# Antibody Fv variants against a Metallibacterium DUF4426 protein

A leucine in a short loop between two strands marked the centre of the binding site on the target, a DUF4426 domain-containing protein from Metallibacterium. A second leucine sat beside it, and basic residues lay on the strands nearby. All structures and outcomes described here were computed rather than measured, and real binding may differ.

Target sequence: MRACVRSTLVALLLPFLPLTTLHAADAVKAQGYAIYYSAVATDTIPAQVAARHGLRRAADEGVVNISVMRGPDAARGTPVAATVRGAAYTLLGKRIALSFRAVDDAGMVYYLAALHIPRPDTLRFVLTVTPAGAAPIAVDFSRDFP

Starting Fv: VH: QVQLQESGPGLVKPSETLSLTCTVSGFSGGFNYDHWVRQAPGKGLEWLGVIDNKGNPKYNTPFTSRLTISVDTSKNQFSLKLSSVTAADTAVYYCARFVIGGSFHWGQGTLVTVSS VL: EIVLTQSPDFQSVTPKEKVTITCRASQSVDDNLHWYQQKPDQSPKLLIKHASELESGIPSRFSGSGSGTDFTLTINSLEAEDAATYYCQQIDSNPITFGQGTKLEIK

Backbone model:
């Protein structure tokens, strides 16, 4: 069960992250949880994956992906339900509200929010991830969209 | 308490470069976006530009050829250089810091006069 | 460039009255509009962020409403200390722009 979940998580996360297993900065570890995050333009996502999740592929469309694991890392952890809230901010300070939806993919739960990408810009994502029964965890990162 | 203080010469000759530094003190937490805004005497507010912690700027279009905003994170400072000034550049210059998820914090402003 | 047009340019008001200031944007800015108060020889002070969110430490007699192109700042019961110039600011599109200002004086 845990090996299957860990394998599924790693395989699911790789399409959304350029060097996911090599970048510790793509996760927040707190309170015994590991929270994996990505934000990419949807034209970088394989067409079959985008269609499965109802995402329009375009350079000015983006998706934020959040995965919450309890345990030492993605390979050994157990996925947990969470509430994900937050916004993206442009360099000017424009607030882009994010609406996350839960996706259950073969027992793997993750959270997706779509947004329009105002290019060129750097977007700052300010998120609060609250695992079920736990205190909120801040997830704060930026992405360049030239 | 976050505090911002503008510093630099109050008098600049035409055709020279106006140079100001904003020094930030106090706790500001999180990501910060640093702005310059000016106000000609008796006039409204005019935004000049913004820069993030990594040195990525955006400028108001009329200023793109004359304006440079820079950041020195080791000194908790950011600066403005405006080249080829004329009397039209006489204004009170404000620095301001936007703390994402928080508030704007403004300096007291410094008058810069462009005169022969 | 997004032009913000405030109304009125000037208003002389009696204490305790309700004051309404409007800001119209030349194109939609959604809720990316802020309101500032500026007293003579002082820097701008943020009152309302994102059209309707009261800034911490600002008295509750101040409120903001609107979205898109039409925005309103309301002072529900004017105090003498509220004599100032008020500016709207949009942060939706480069360049950031301000309204021309509305000056309030006390009768």
């Amino acid at each position: 069960m845990r090996a299957c979940v860990r394998s599924t998580l790693v395989a699911l996360l790789l399409p959304f992250l350029p060097l996911t297993t090599l970048h510790a900065a793509d996760a927040v570890k707190a309170q015994g949880y590991a929270i994996y995050y990505s934000a990419v333009a949807t034209d970088t996502i394989p067409a079959q994956v985008a269609a499965r999740h109802g995402l329009r592929r375009a350079a000015d469309e983006g998706v934020v992906n959040i995965s919450v694991m309890r345990g030492p890392d993605a390979a050994r952890g157990t996925p947990v339900a969470a509430t994900v809230r937050g916004a993206a901010y442009t360099l000017l300070g424009k607030r882009i509200a994010l609406s996350f939806r839960a996706v259950d993919d073969a027992g793997m739960v993750y959270y997706l929010a779509a947004l329009h990408i105002p290019r060129p810009d750097t977007l700052r994502f300010v998120l609060t991830v609250t695992p079920a029964g736990a205190a909120p965890i801040a997830v704060d990162f930026s992405r360049d969209f030239p | 308490q976050v505090q911002l203080q503008e510093s630099g010469p109050g008098l600049v000759k035409p055709s020279e470069t106006l140079s100001l530094t904003c020094t930030v003190s106090g706790f500001s937490g999180g990501f910060n976006y640093d702005h310059w805004v000016r106000q000609a005497p008796g006039k409204g507010l005019e935004w000049l530009g913004v820069i993030d912690n990594k040195g990525n700027p955006k400028y108001n279009t009329p200023f793109t050829s004359r304006l440079t905003i820079s950041v020195d994170t080791s000194k908790n400072q950011f600066s403005l250089k405006l080249s080829s000034v004329t009397a039209a550049d006489t204004a009170v210059y404000y620095c301001a810091r936007f703390v994402i998820g928080g508030s704007f914090h403004w300096g007291q402003g410094t008058l810069v006069t462009v005169s022969s | 460039e997004i032009v913000l047009t405030q109304s009125p340019d000037f208003q002389s008001v009696t204490p305790k009255e309700k004051v309404t200031i409007t800001c119209r944007a030349s194109q939609s800015v959604d809720d990316n509009l802020h309101w500032y108060q500026q007293k003579p020889d002082q820097s701008p002070k943020l009152l309302i962020k994102h059209a309707s969110e009261l800034e911490s430490g600002i008295p509750s007699r101040f409120s903001g409403s609107g979205s898109g192109t039409d925005f309103t700042l309301t002072i529900n019961s004017l105090e003498a200390e509220d004599a100032a110039t008020y500016y709207c600011q949009q942060i939706d599109s480069n360049p950031i722009t301000f309204g021309q200002g509305t000056k309030l004086e006390i009768k």

Binder residues carry HC or LC for the heavy or light chain, and residues without a prefix belong to the target. Numbering is sequential along each chain. Each trial was built on and compared with the best design so far, called the reference.

## Trial 1: HC D52N

HC D52 in CDR-H2, which lay against target L91, was changed to asparagine. Predicted affinity was about the same, and the starting design remained the reference. The amide kept the L91 contact, which apparently needed no charge.

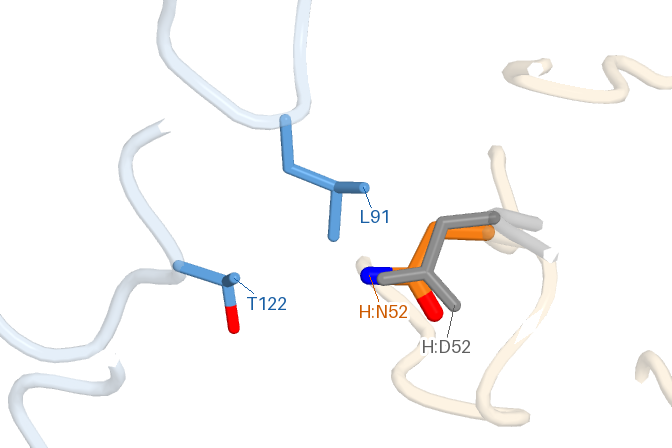
HC D52N near target L91 and T122, with the old side chain in gray, the new one in orange and target residues in blue. Dashes in these pictures mark polar contacts in a single prediction; the text follows the consensus of the predictions, so the two can differ.

## Trial 2: HC F31D + HC G101V

Aspartate replaced HC F31 in CDR-H1, which rested on R124, and valine replaced HC G101 in CDR-H3, which grazed Y89. The pair left predicted affinity essentially unchanged and was not kept. HC D31 still lay against R124, hydrogen-bonded to it through its own backbone and also bonded to S142, while HC V101 only brushed Y89 and V126. Polar contacts may have compensated for the lost ring.

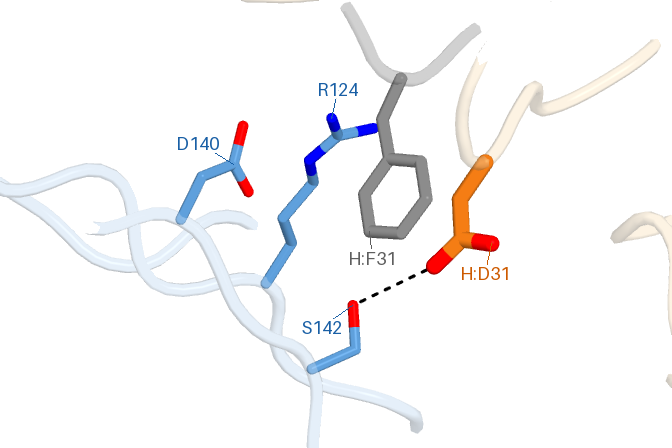
HC F31D with target R124, D140 and S142.

## Trial 3: HC V50W

HC V50 in CDR-H2, in contact with L91, was enlarged to tryptophan. Predicted affinity decreased sharply, and the valine stayed. The variant could not be placed reliably on the target, possibly because an indole was too large for the space beside the leucine loop.

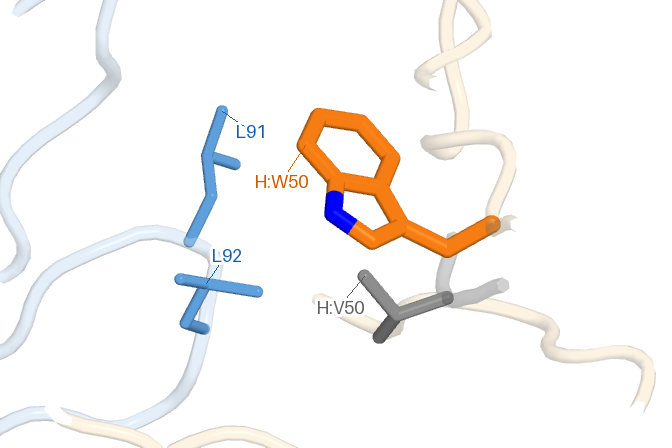
HC V50W beside target L91 and L92.

## Trial 4: LC D92N

LC D92 in CDR-L3, which lay along K94 and formed a salt bridge with it, became asparagine. With predicted affinity about level, the reference stood. The amide kept the packing without the bridge, suggesting that this charge pair contributed little.

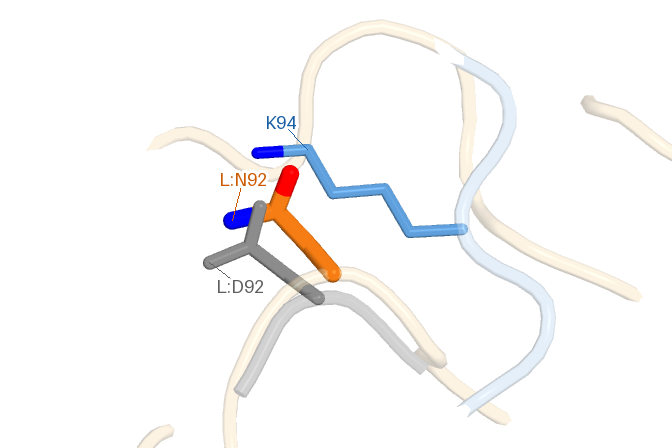
LC D92N beside target K94.

## Trial 5: HC F31W + HC V50W

Tryptophan replaced both HC F31, which touched R124, and HC V50, which touched L91. Predicted affinity was far lower, and neither change was kept. No dependable binding geometry emerged. Since HC V50W alone had behaved similarly, it probably accounted for the loss, leaving the effect of HC F31W unknown.

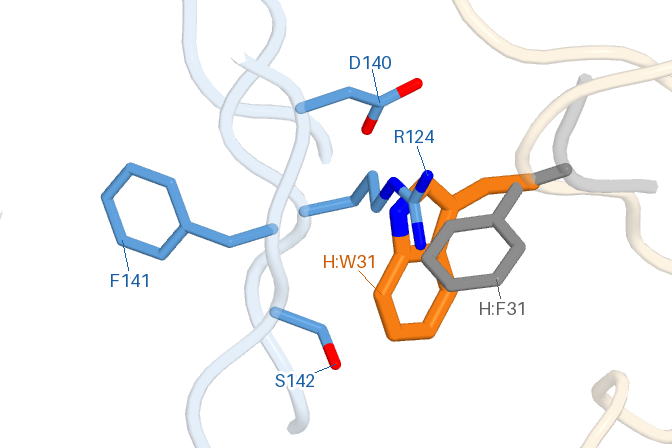
HC F31W, laid onto the reference pose, with target R124, D140, F141 and S142.

## Trial 6: HC N53D

HC N53 in CDR-H2 had no persistent target contact and was changed to aspartate. Predicted affinity increased, and the variant became the reference. HC D53 formed a salt bridge with R124, as now did its neighbour HC D52, while HC F31 gained contact with V126 and D140. Because the side chain hardly changed in size, attraction to the arginine was the likely cause.

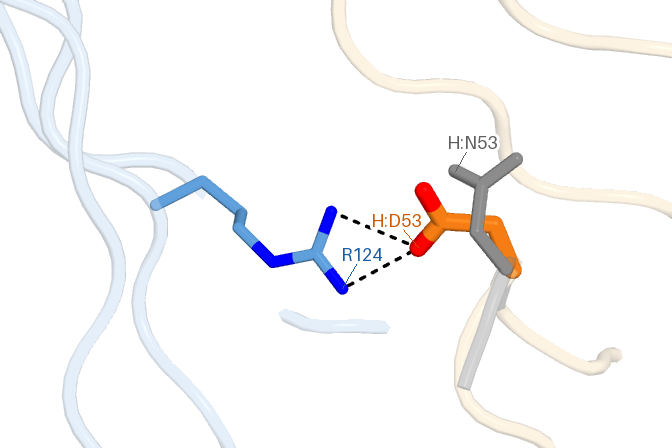
HC N53D with target R124.

## Trial 7: HC D53Y

HC D53, now paired with R124, was changed to tyrosine. This lowered predicted affinity, so the aspartate was retained. The ring only skimmed S142. HC D52 also lost its bridge to R124, HC F31 its contact with D140, and HC K54 a hydrogen bond to S142. Exchanging the charge for bulk seems to have loosened the surrounding network.

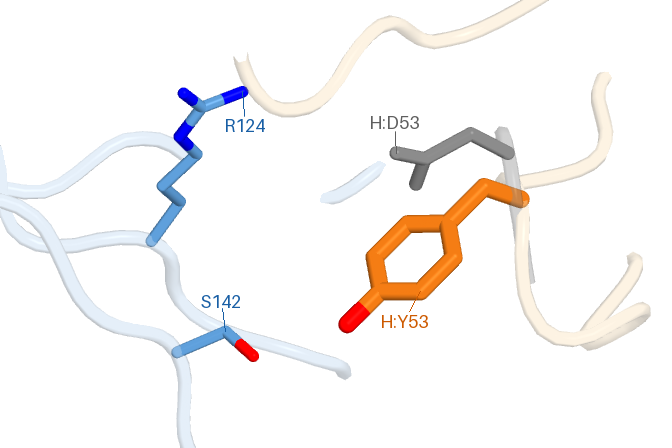
HC D53Y with target R124 and S142.

## Trial 8: LC N32S

LC N32 in CDR-L1, which leaned on K94 and hydrogen-bonded to the R95 backbone, was shortened to serine. Predicted affinity was higher, and the change was carried forward. The serine made only glancing contact with K94, but LC D30 gained a salt bridge to that lysine, while LC D31 lost its bridge to R95. A smaller residue may have given K94 room to reach LC D30.

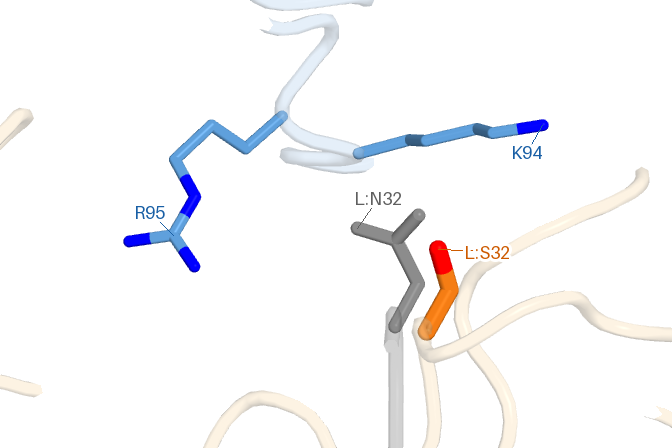
LC N32S with target K94 and R95.

## Trial 9: LC S32R

Arginine replaced LC S32, which had lightly touched K94. Predicted affinity decreased, and the serine stayed. LC R32 lay against K94 and restored the hydrogen bond to the R95 backbone, but brought its positive charge close to the lysine. The LC D30 bridge disappeared, and LC D92 traded its packing against K94 for a backbone hydrogen bond. Repulsion probably outweighed the added contacts.

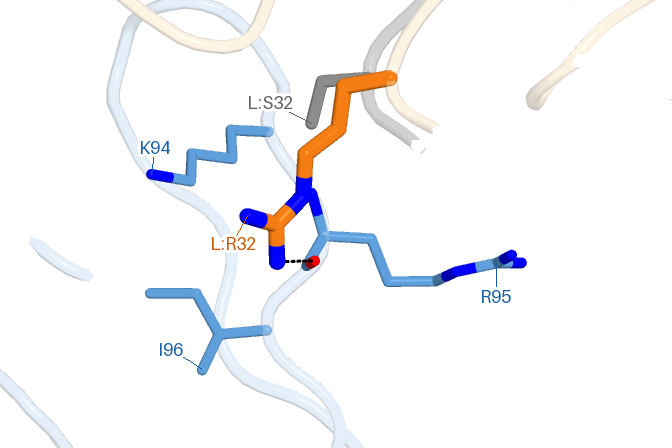
LC S32R with target K94, R95 and I96.

## Trial 10: HC D53E + LC I91V

HC D53, bridged to R124, was lengthened to glutamate, and LC I91 in CDR-L3, which covered G93 and K94, was trimmed to valine. Predicted affinity hardly moved, and the reference was kept. The glutamate found no stable partner, the valine merely grazed L92, G93 and K94, and HC Y33 lost its hydrogen bond to T90 and its contact with G93. Negative charge near R124 may have sufficed without a fixed bridge, although neither change was tested alone.

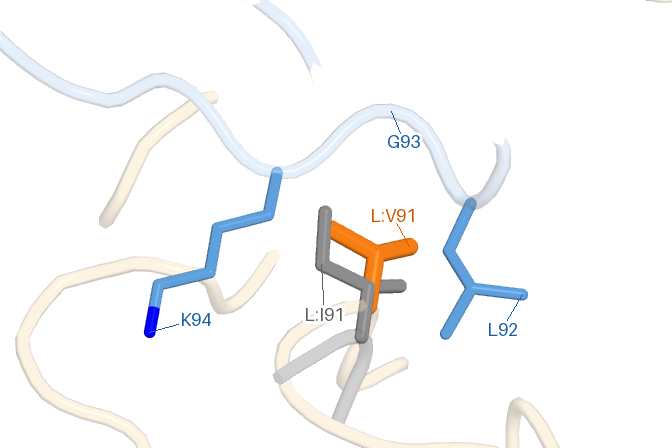
LC I91V with target L92, G93 and K94.

## Trial 11: HC N32Y + HC F104A

HC N32 in CDR-H1 became tyrosine and HC F104 in CDR-H3 became alanine, both at positions lacking consistent target contact. Together they increased predicted affinity and formed the next reference. Neither new residue engaged the target. Elsewhere, HC K54 gained a salt bridge to D144 and HC N56 a hydrogen bond to T122, while HC F98 left G93 and HC I100 left V126. The loops may have settled differently, but direct contacts did not explain the gain, and neither change could be credited alone.

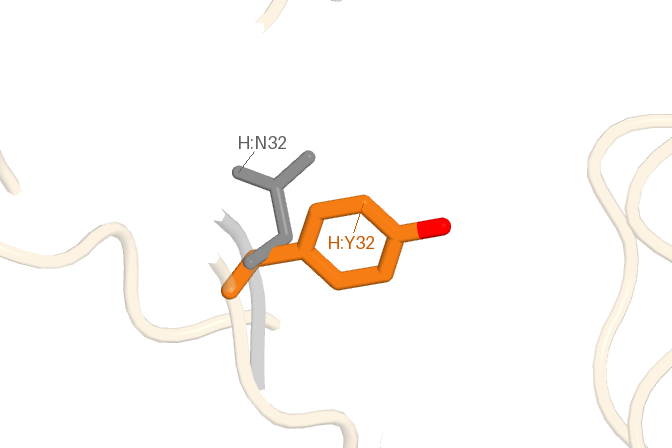
HC N32Y, with no target residue close enough to be drawn.

## Trial 12: LC I96Y

LC I96 in CDR-L3, which sat against L92, was changed to tyrosine. A large decrease in predicted affinity followed, and the change was dropped. The tyrosine still touched L92 and hydrogen-bonded to its backbone, but HC V50 lost L91, HC F31 lost V126, and HC K58 lost its bond to the P120 backbone. The larger ring plausibly pushed the leucine loop out of its fit with the heavy chain.

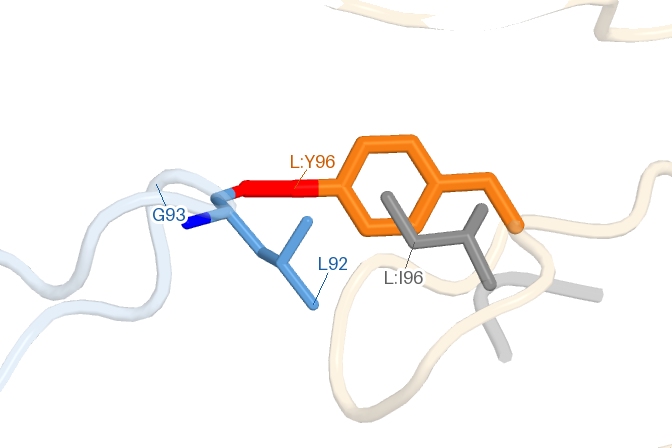
LC I96Y with target L92 and G93.

## Trial 13: LC I91K

Lysine replaced LC I91, which in this reference rested on G93. Predicted affinity was similar, and the isoleucine remained. The lysine only brushed L92 and K94. Together with the earlier valine variant, this suggested that close packing here was dispensable.

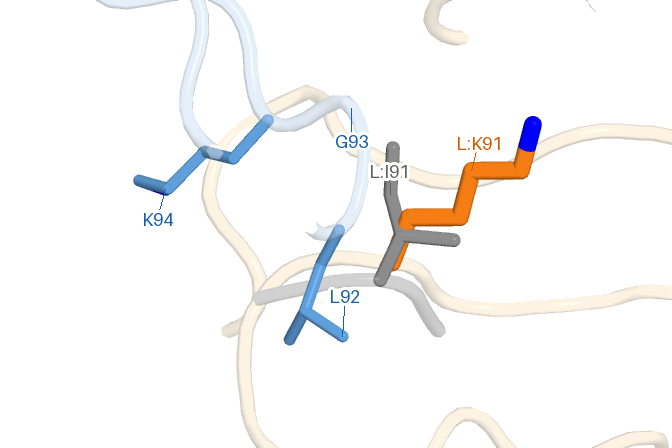
LC I91K with target L92, G93 and K94.

## Trial 14: LC D31T

LC D31 in CDR-L1, whose salt bridge with R95 had returned in this reference, was changed to threonine. No clear difference in predicted affinity resulted, and the change was set aside. The threonine made no lasting contact, and the bridge from LC D30 to K94 also vanished. Such ion pairs may barely repay the cost of shedding water.

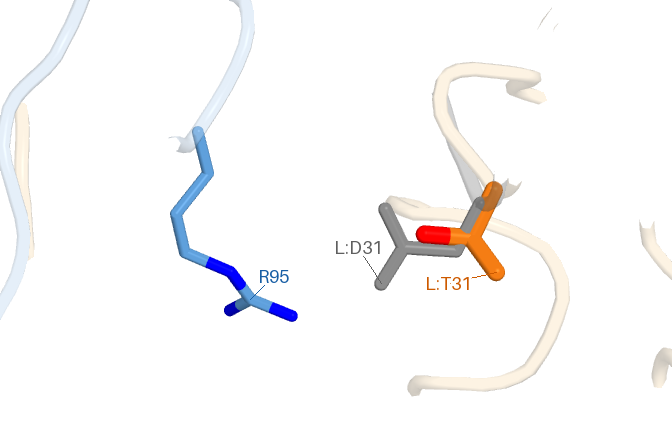
LC D31T near target R95.

## Trial 15: HC Y33G + HC D52Y

Glycine replaced HC Y33 in CDR-H1, which lay across T90, L91 and G93 and hydrogen-bonded to the backbone of Y89 and T90. Tyrosine replaced HC D52, which touched L91 and paired with R124. Predicted affinity was lower, and the reference stood.

The glycine made no stable contact, while HC Y52 met L91 and hydrogen-bonded to its backbone. The pose shifted: HC I100 gained contacts with L91 and R124, and HC F31 left V126, D140 and F141. The new tyrosine apparently could not make up for the original ring and the acid, whose separate contributions remained unresolved.

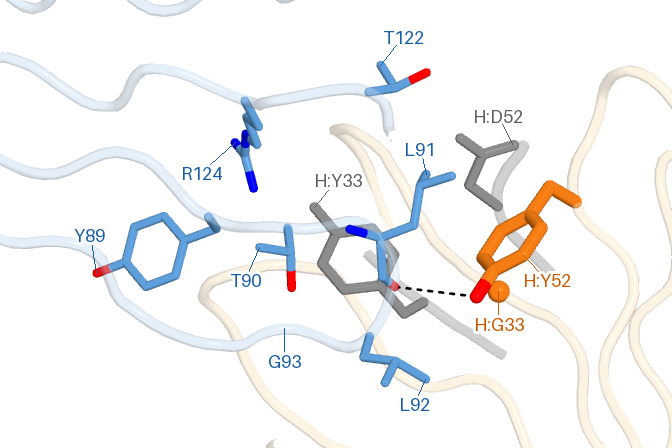
HC Y33G + HC D52Y with target Y89, T90, L91, L92, G93, T122 and R124.

## Trial 16: HC P57T

HC P57 in CDR-H2, in marginal contact with L91, became threonine. Predicted affinity held steady, and the proline was kept. The threonine was equally peripheral, which probably explained the indifference, although HC Y33 gained packing against Y89.

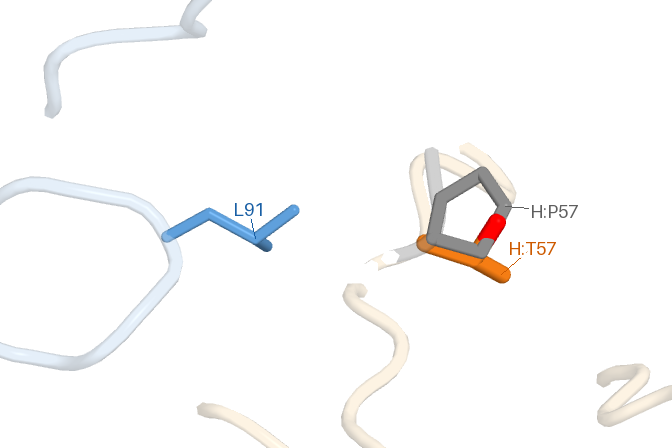
HC P57T near target L91.

## Trial 17: LC D31Q

Glutamine replaced LC D31, a salt-bridge partner of R95. Predicted affinity stayed close to that of the reference, which was retained. Like threonine, glutamine did not engage the target, and LC D30 again lost K94, supporting the inference that these bridges added little.

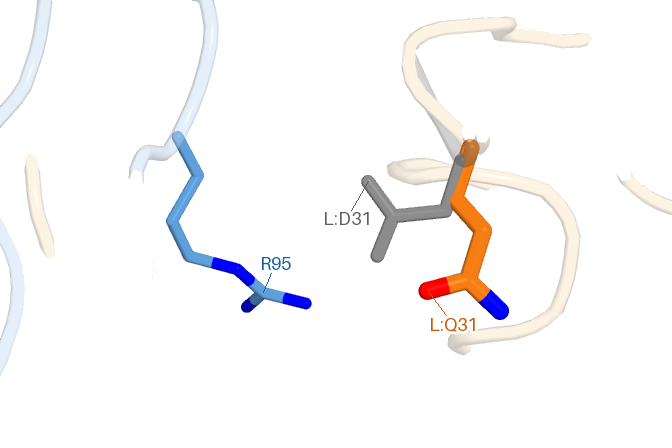
LC D31Q near target R95.

## Final design: HC N32Y + HC N53D + HC F104A + LC N32S

The reference from trial 11 was the best design overall. Its predicted affinity was far higher than that of the starting Fv, and its interface was modelled with confidence.

Final Fv: VH: QVQLQESGPGLVKPSETLSLTCTVSGFSGGFYYDHWVRQAPGKGLEWLGVIDDKGNPKYNTPFTSRLTISVDTSKNQFSLKLSSVTAADTAVYYCARFVIGGSAHWGQGTLVTVSS VL: EIVLTQSPDFQSVTPKEKVTITCRASQSVDDSLHWYQQKPDQSPKLLIKHASELESGIPSRFSGSGSGTDFTLTINSLEAEDAATYYCQQIDSNPITFGQGTKLEIK

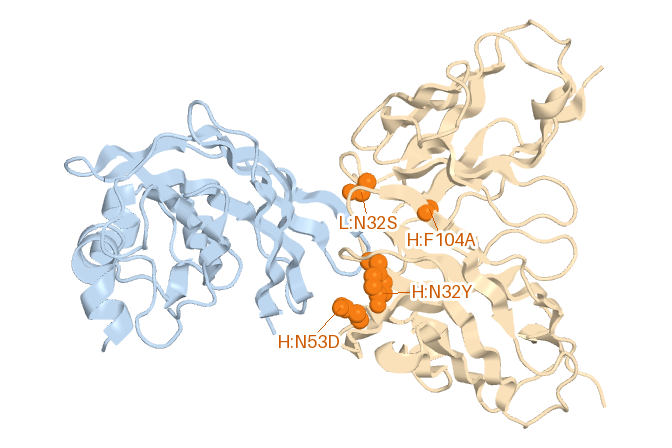
The final complex, with the target in pale blue, the binder in pale orange and side chains that differ from the start as orange spheres.

The predictions favored a close nonpolar fit around target L91 and L92, supplied by HC Y33, HC W47, HC V50, the hydrocarbon portion of HC K58, and LC I96. HC Y33 and HC K58 also hydrogen-bonded to the target backbone. Around R124 they favored negative charge, most clearly at HC position 53, with HC D52 sharing the arginine and HC F31 and HC I100 packed against it. Beside K94, a small neutral serine was preferred at LC position 32. HC N32Y + HC F104A was favored as a pair, for unclear reasons, whereas LC positions 31, 91 and 92 and HC position 57 tolerated the replacements tried.

The changes to avoid, by prediction, were large aromatics in place of the compact aliphatic residues at HC position 50 and LC position 96, tyrosine at HC position 53, arginine next to K94, and the combined loss of HC Y33 and HC D52.